Interviewer: A phenylalanine on one of the target's helices lies against both the framework and the loops of the starting nanobody. The target is an acyl carrier protein from Streptosporangiaceae, or possibly one domain of it: MAEARPTKEDIRREVLEYLAEFTRTPQVLDAPHDVLLSDCGLDSFATFEFVLGLEPRFGIVIDDKHFNARLLRSVDGVVEMVATVHGQAGSGPDRPEPRG

The nanobody starts as: QVQLQESGGGLVQAGGSLRLSCAASGTTFSLIAMGWYRQAPGKQREWVAGISSRGLTMYADFVKGRFTISRDNAKNTVFLQMNSLKPEDTAVYYCNRVTREALRGDVPWGKGTQVTVSS

Co-folded model of the target and the binder:
């Protein structure tokens, strides 16, 4: 492979780092895999703001077909959404790969 | 910088509907997330709904499926369709960007549009 895809664990680590920054709560880094965003203090506004910030952080575009309110209840759900969008962006035949 | 003009408010009976509009100018509207906020007398301004530049939406819990946010990027306009209105929805409604600065009131606001729901 010319370039390694980030694993779900790599994505999870960055999501948690971002969430810890967003909430100013370093303890989030030690949260269990299924931690709820509400348990990290995010209400609906903060959740929306957090999700919008994922796009620049991961270099992805999130549109309506990826947005699932059930997935956005927990860190694992956010990770799954990011992984899905990332995989589609990195695997399409309509995205030319650089040639050295 | 951004100039905001809210409209569409009015007096309605409980159970009624209203459609709010927000015209934005002085910015690249199609690139920013927009939201609706409301403020009742004696209360803090609260977020109602948001829509990303690409149409991704989210709502405050109290909305419970009664409101729908939408946007028309060609007209630099965001809308709020409000159905099944209740007296507790009575407030001045404002539009702005979806940011913490806006929620705190640290940004320029339009005059808002009054929504009054009678029982």
């Amino acid at each position: 492979m010319a370039e390694a895809r980030p694993t779900k664990e790599d994505i999870r680590r960055e999501v948690l780092e971002y969430l810890a920054e967003f909430t100013r709560t370093p303890q989030v880094l030690d949260a269990p895999h299924d931690v709820l965003l509400s348990d990290c203090g995010l209400d609906s506004f903060a959740t929306f703001e957090f999700v919008l910030g994922l796009e620049p952080r991961f270099g992805i575009v999130i549109d309506d077909k990826h947005f699932n309110a059930r997935l956005l209840r927990s860190v694992d759900g956010v990770v799954e959404m990011v992984a899905t969008v990332h995989g589609q962006a990195g695997s399409g035949p309509d995205r030319p790969e650089p040639r050295g | 910088q951004v100039q905001l003009q809210e409209s569409g408010g009015g007096l309605v009976q409980a159970g009624g509907s209203l459609r709010l509009s927000c015209a934005a100018s002085g910015t690249t509207f199609s690139l920013i997330a927009m939201g609706w906020y409301r403020q009742a007398p004696g209360k803090q301004r609260e977020w109602v709904a948001g829509i990303s530049s690409r149409g991704l939406t989210m709502y405050a819990d109290f909305v419970k499926g009664r409101f729908t946010i939408s946007r028309d990027n060609a007209k630099n306009t965001v809308f709020l369709q409000m159905n099944s209105l209740k007296p507790e929805d009575t407030a001045v409604y404002y539009c702005n960007r979806v940011t913490r600065e806006a929620l705190r009131g640290d940004v320029p606001w339009g005059k808002g549009t009054q929504v009054t729901v009678s029982s």

How do they meet?

Designer: Every structure and outcome here comes from a computer model, plausible but untested by experiment. Numbering runs sequentially along each chain, without an antibody scheme. That phenylalanine is Phe48, and it touches the binder's framework Trp47, CDR2 Leu56 and Met58, and CDR3 Val98. Binder Asp61 hydrogen-bonds to target Ser44, and binder Arg100 forms a salt bridge with target Glu49.

Interviewer: What does p.Gly50Val + p.Leu56Trp do in CDR2?

Designer: It is predicted to boost binding, and becomes the template. Val50 rests on target Phe45 and Phe48, where glycine only grazed Phe48. Trp56 keeps leucine's contacts, adds target Val51, Leu52, Asp63 and Asp64, and hydrogen-bonds to the Ile62 backbone. An indole offers both a broad nonpolar face and an NH donor, though the two changes share the credit.

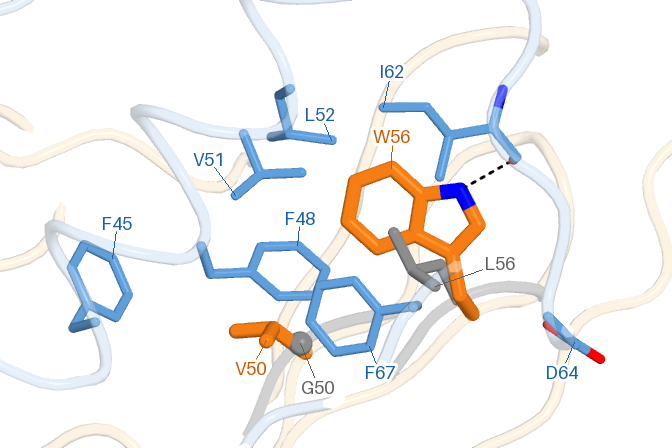
Changes p.Leu56Trp + p.Gly50Val, old side chains gray and new orange, with target residues including Phe45, Phe48 and Ile62 in blue. These views use one predicted model apiece and draw its polar contacts as dashes; the text follows the consensus of the predictions, so the two can differ.

Interviewer: And p.Gly55Pro + p.Glu101Arg?

Designer: This design ranks higher and takes over as the template. CDR3 Glu101 sat near target Glu49, so removing it plausibly relieves repulsion, although Arg101 finds no stable partner here. Pro55, like glycine, only brushes target Asp64, but may stiffen CDR2. The gain comes despite Trp56 losing some packing.

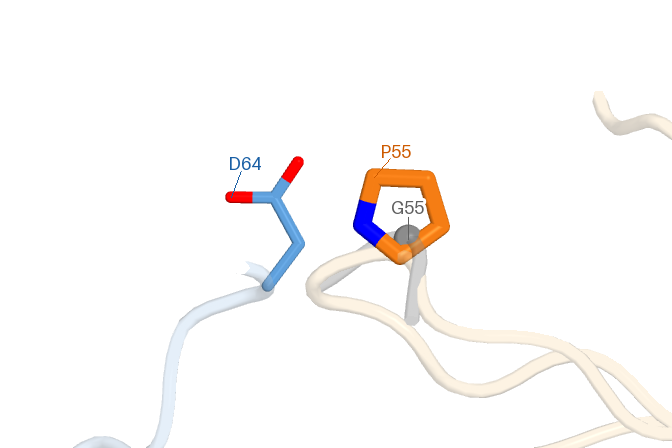
Change p.Gly55Pro beside target Asp64.

Interviewer: How about p.Val50Ile + p.Arg54Gly?

Designer: Predicted binding is much weaker, and the model cannot place the binder reliably. CDR2 Arg54 had a salt bridge to target Glu55 and lay against Val61, which glycine cannot reproduce. Isoleucine might also crowd target Phe45 and Phe48.

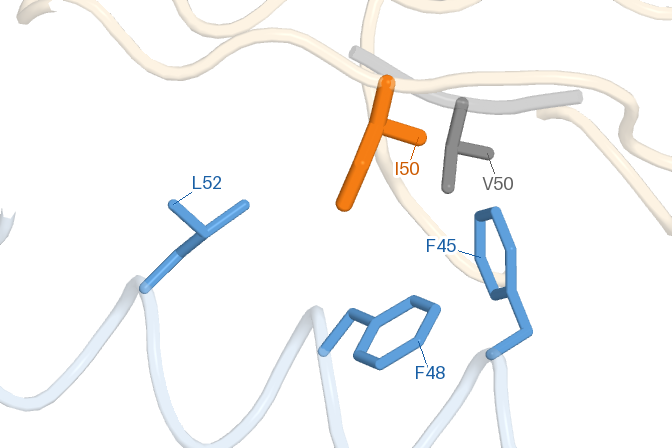
Change p.Val50Ile with target Phe45, Phe48 and Leu52.

Interviewer: What happens with p.Trp56Tyr + p.Arg100Trp?

Designer: It is far inferior by the score, and the binder docks differently. Tyr56 moves to target Glu17, Glu21 and Leu29. Arg100 had engaged target Phe22, Phe45 and Glu49, whereas Trp100 lies on the stretch from Gln27 to Cys40. Those new contacts apparently do not compensate for leaving the original site.

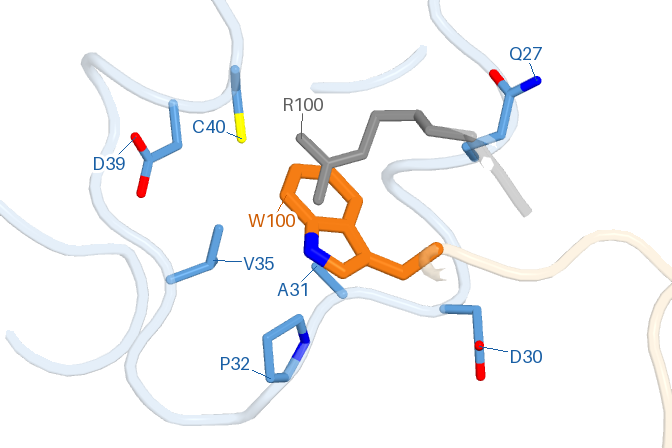
Change p.Arg100Trp near target Gln27, Val35 and Cys40, with the old binder laid onto the new pose.

Interviewer: Take p.Pro55Leu + p.Val98Asp.

Designer: The pair is predicted to impair binding severely, leaving no trustworthy pose. Val98 sat against target Phe45, Phe48 and Leu52, and burying a carboxylate among those nonpolar groups is probably costly. Leu55 also removes proline's backbone constraint.

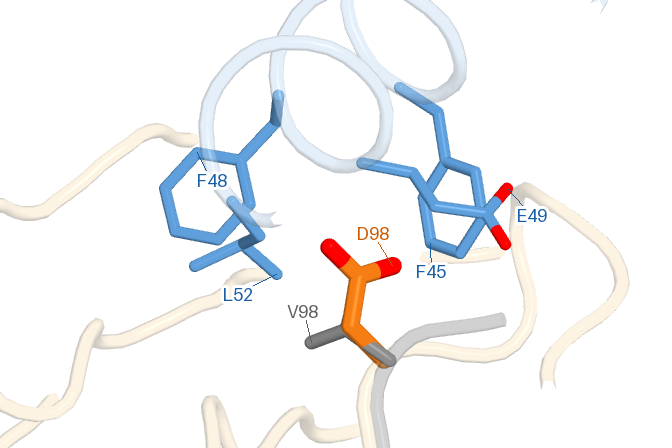
Change p.Val98Asp laid onto the earlier pose, with target Phe45, Phe48, Glu49 and Leu52.

Interviewer: What about p.Val50Gly + p.Ala102Gly + p.Gly105Ser?

Designer: Predicted binding is stronger, so this is the new template. Gly50 gives up valine's packing, but binder Ala33 and Trp47 now reach target Phe48, and Met58 reaches Thr47. Perhaps the vacated space lets the surfaces settle together. CDR3 positions 102 and 105 make no lasting contact before or after, but may reshape the loop. Arg100 now lies on target Leu52, Gly53 and Pro56, while Arg101 takes over Phe22 and the Glu49 salt bridge.

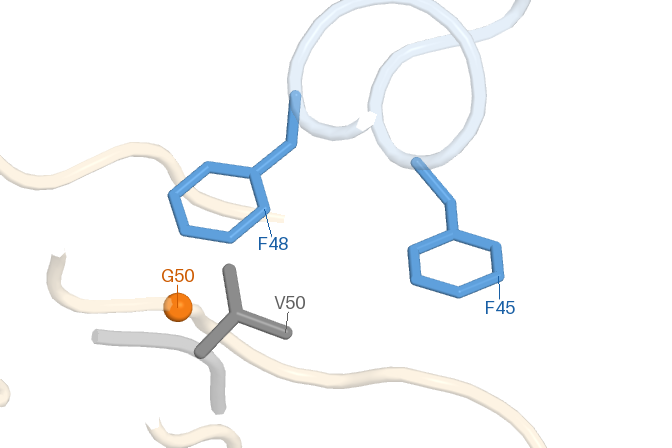
Change p.Val50Gly facing target Phe45 and Phe48.

Interviewer: Then p.Gly50Glu + p.Ile51Leu + p.Arg100Met?

Designer: That ranks far lower, with no dependable pose. Binder Gly50 and Ile51 both skimmed target Phe48, and glutamate would push a charge toward that ring, my main suspicion. Met100 also replaces the arginine lying along target Leu52, so the cause remains uncertain.

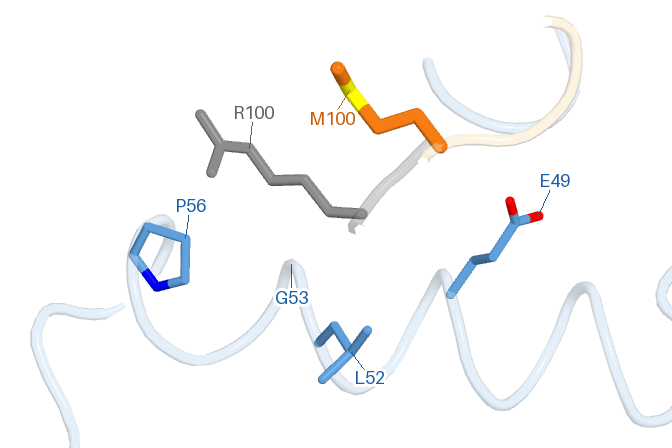
Change p.Arg100Met laid onto the earlier pose, with target Leu52, Gly53 and Pro56.

Interviewer: How does p.Ser53Phe + p.Arg54His fare?

Designer: It is predicted to diminish binding sharply. Arg54 paired with target Glu55 and stretched across Val61, Ile62 and Asp63. Histidine, shorter and mostly neutral, keeps just a hydrogen bond to Glu55. Ser53 had no regular contact, and Phe53 hardly reaches that glutamate, so its bulk seems to buy little.

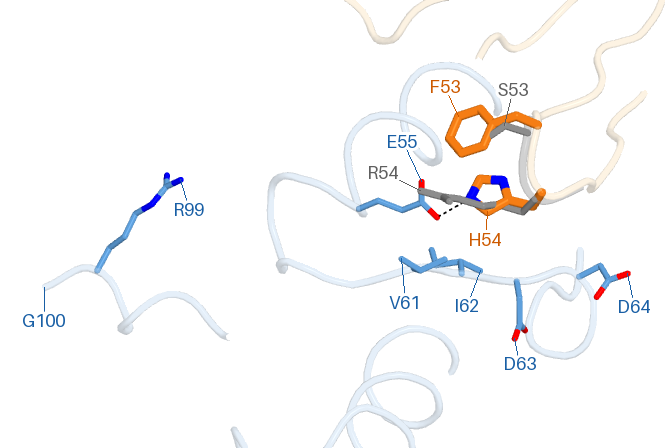
Changes p.Arg54His + p.Ser53Phe near target Glu55, Val61, Ile62 and Asp63.

Interviewer: And p.Trp56Leu + p.Val98Thr?

Designer: The design falls far below the template by the score. Leu56 loses target Phe48, Leu52 and the Ile62 hydrogen bond. Thr98, valine's shape but more polar, keeps Phe48 and drops Phe45 and Leu52. Binder Pro55 and Thr57 gain hydrogen bonds to target Asp64, which seem a poor exchange for that packing.

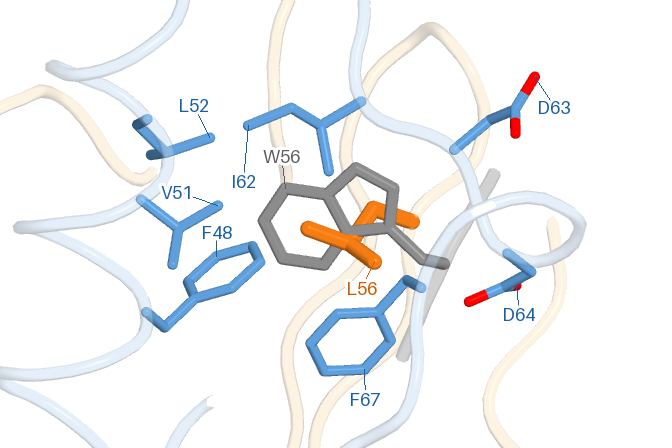
Change p.Trp56Leu with target Phe48, Leu52, Ile62 and Asp64.

Interviewer: What if the pair is p.Trp56Leu + p.Met58Val?

Designer: Predicted binding is again much weaker. Leu56 holds target Phe48 this time, but lacks Leu52 and the Ile62 bond. Met58 spanned target Thr47, Phe48, Phe67 and Leu72, while the shorter valine reaches only Phe48. The Asp64 hydrogen bonds reappear without rescuing the design.

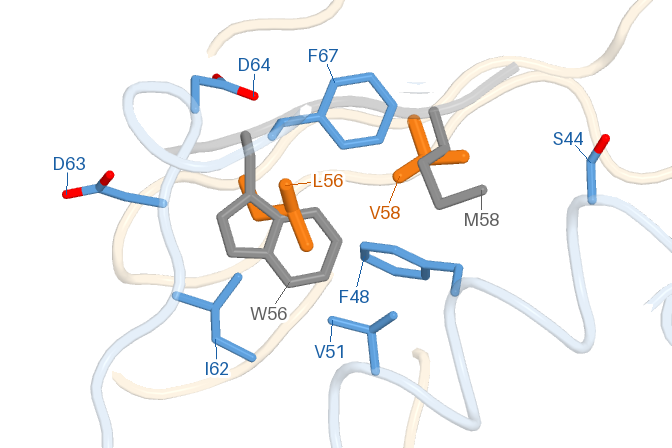
Changes p.Trp56Leu + p.Met58Val with target Phe48, Asp64 and Phe67.

Interviewer: What of p.Trp56Tyr + p.Val98Ile?

Designer: It ranks lower. Ile98 preserves valine's contacts. Tyr56 still covers target Phe48, Val51 and Phe67, but misses Leu52 and touches Ile62 without the hydrogen bond. That suggests an aromatic ring alone cannot replace the indole, though isoleucine's extra bulk may contribute.

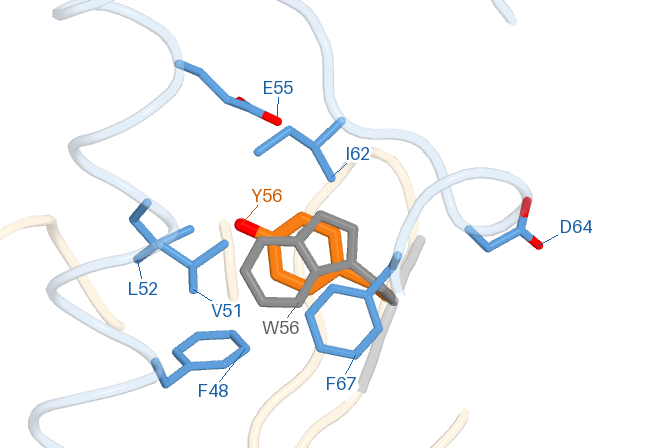
Change p.Trp56Tyr among target Phe48, Val51, Leu52, Ile62 and Phe67.

Interviewer: Consider p.Arg54Gly + p.Pro55Gly + p.Arg101Glu.

Designer: These changes are predicted to impair binding. The salt bridges to target Glu55 and Glu49 both disappear, and adjacent glycines probably loosen CDR2. Binder Trp56 gains a hydrogen bond to Glu55, and Gly102 one to Glu49, but Arg100 slips off target Leu52 and Gly53.

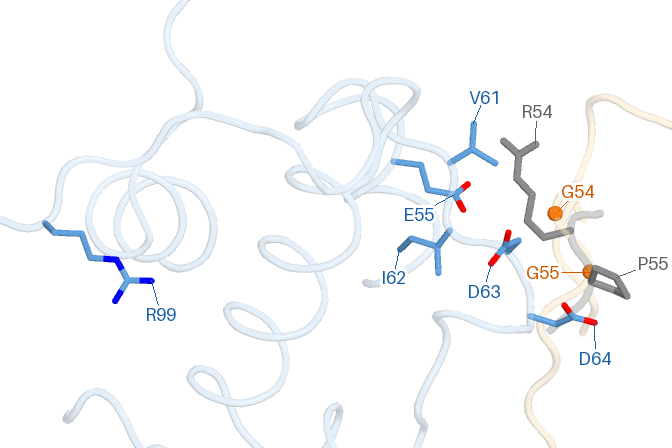
Changes p.Arg54Gly + p.Pro55Gly near target Glu55, Val61 and Asp64.

Interviewer: Where does p.Met58Leu + p.Arg100Leu land?

Designer: About level by the score, and the template stays. Leu58 touches the same target residues as methionine. Leu100 retains target Leu52 while losing Gly53 and Pro56. Arg100 has no salt bridge in this template, so its charge may be dispensable.

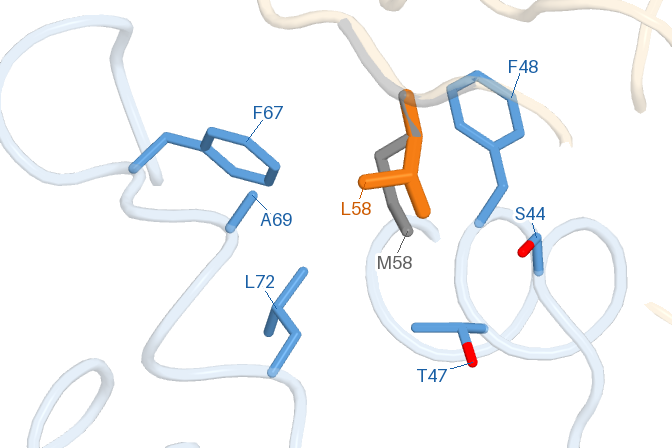
Change p.Met58Leu with target Thr47, Phe48, Phe67 and Leu72.

Interviewer: And p.Arg54Tyr + p.Trp56Lys?

Designer: Predicted binding is far weaker, and no convincing pose emerges. Tyrosine cannot form arginine's salt bridge with target Glu55. Lysine would bring a charge to the spot where the indole covered target Phe48, Val51, Leu52 and Phe67. Either could be damaging.

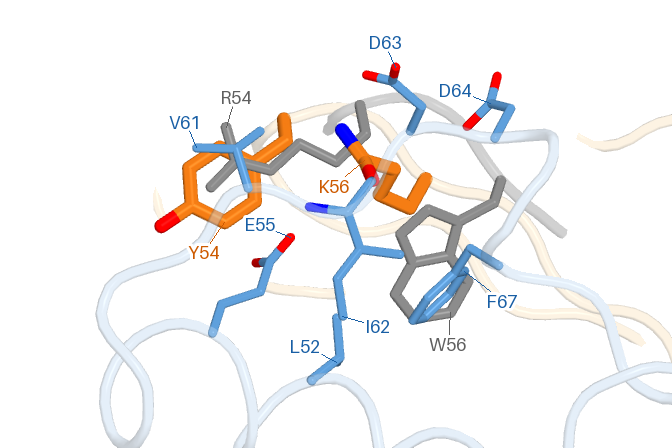
Changes p.Trp56Lys + p.Arg54Tyr with target Leu52, Glu55, Ile62 and Phe67.

Interviewer: What comes of p.Thr28Ile + p.Pro55Gly + p.Arg101Glu?

Designer: It ranks much lower. Glu101 forfeits arginine's hold on target Phe22 and Glu49, and may be repelled by the latter. Gly55 still grazes target Asp64, and CDR1 position 28 has no firm contact with either side chain. The contacts do not explain why this falls further than the design that also lost Arg54.

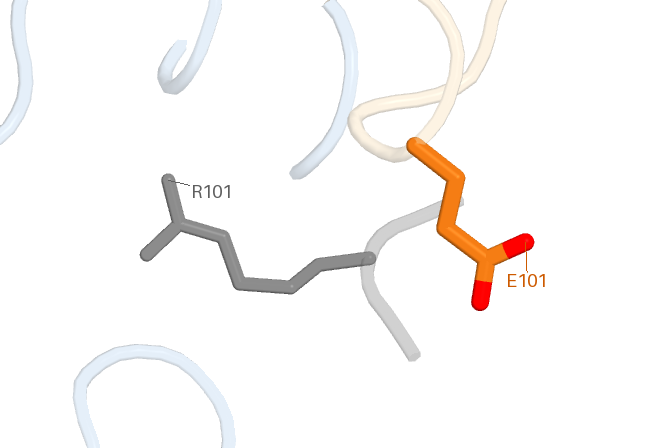
Change p.Arg101Glu, with the old binder laid onto the new pose and no target residue near enough to draw.

Interviewer: How about p.Ser30Thr + p.Ser53Val + p.Arg101His?

Designer: It is inferior by the score. Binder positions 30 and 53 form no persistent contacts either way. His101 still lies on target Phe22 and hydrogen-bonds to its backbone, but the Glu49 salt bridge is gone, the likeliest cause of the drop.

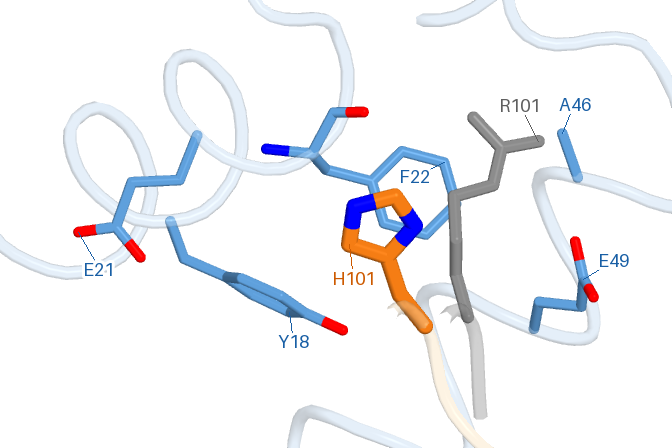
Change p.Arg101His near target Phe22 and Glu49.

Interviewer: And p.Leu31Ser + p.Arg54Gly + p.Trp56Leu?

Designer: This is predicted to diminish binding. CDR1 position 31 has no steady partner before or after. Gly54 loses the bridge to target Glu55, and Leu56 loses Phe48, Leu52 and the Ile62 bond. Binder Met58 also leaves target Phe67, and the Asp64 hydrogen bonds return. Why the drop is milder than in the other Leu56 designs is unclear from the contacts.

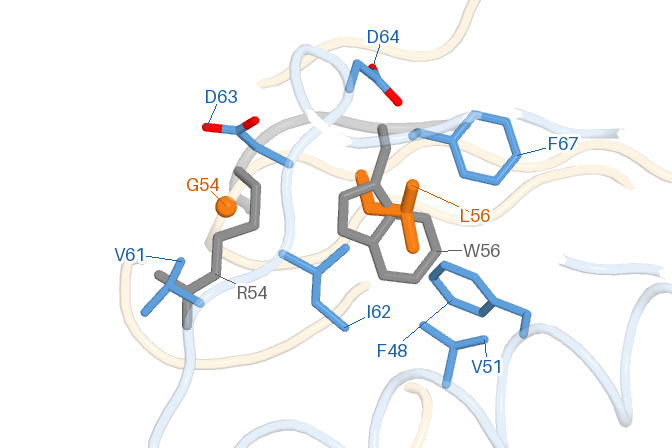
Changes p.Trp56Leu + p.Arg54Gly with target Phe48, Val61, Ile62 and Phe67.

Interviewer: Which design is best overall?

Designer: The template carrying p.Gly55Pro + p.Leu56Trp + p.Glu101Arg + p.Ala102Gly + p.Gly105Ser, with position 50 back at glycine. It ranks far higher than the start, and its interface is predicted with confidence: QVQLQESGGGLVQAGGSLRLSCAASGTTFSLIAMGWYRQAPGKQREWVAGISSRPWTMYADFVKGRFTISRDNAKNTVFLQMNSLKPEDTAVYYCNRVTRRGLRSDVPWGKGTQVTVSS

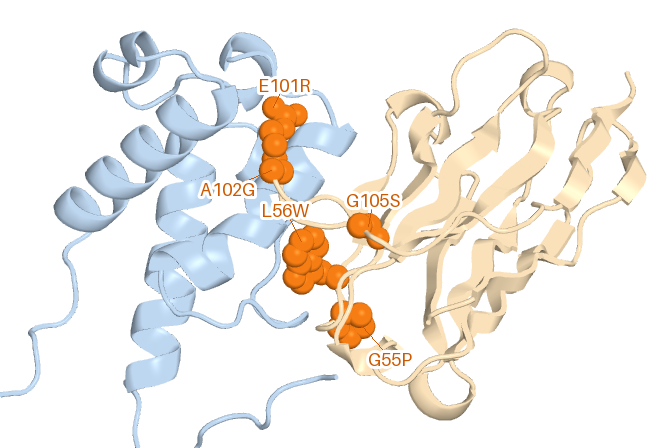
The final complex, target pale blue and binder pale orange, with side chains that differ from the start as orange spheres.

Interviewer: So what does this target want from a binder?

Designer: The predictions favor nonpolar cover over target Phe48 and its neighbors Phe45, Val51, Leu52 and Phe67. On the binder, that means tryptophan at 56, which also bonds to the target's Ile62 backbone, methionine or leucine at 58, and valine at 98. Ala33 and Trp47 complete the cover, with glycine at 50 apparently leaving them room, while Asp61 bonds to target Ser44.

Around that patch, they favor binder arginines at 54 and 101, paired with target Glu55 and Glu49. Proline at 55 accompanies the best design, and position 100 accepts arginine or leucine.

They disfavor charged or polar side chains facing the nonpolar patch, smaller residues at 56, valine at 58, and an acid at 101. Since the changes always come in groups, each single-position preference remains an inference.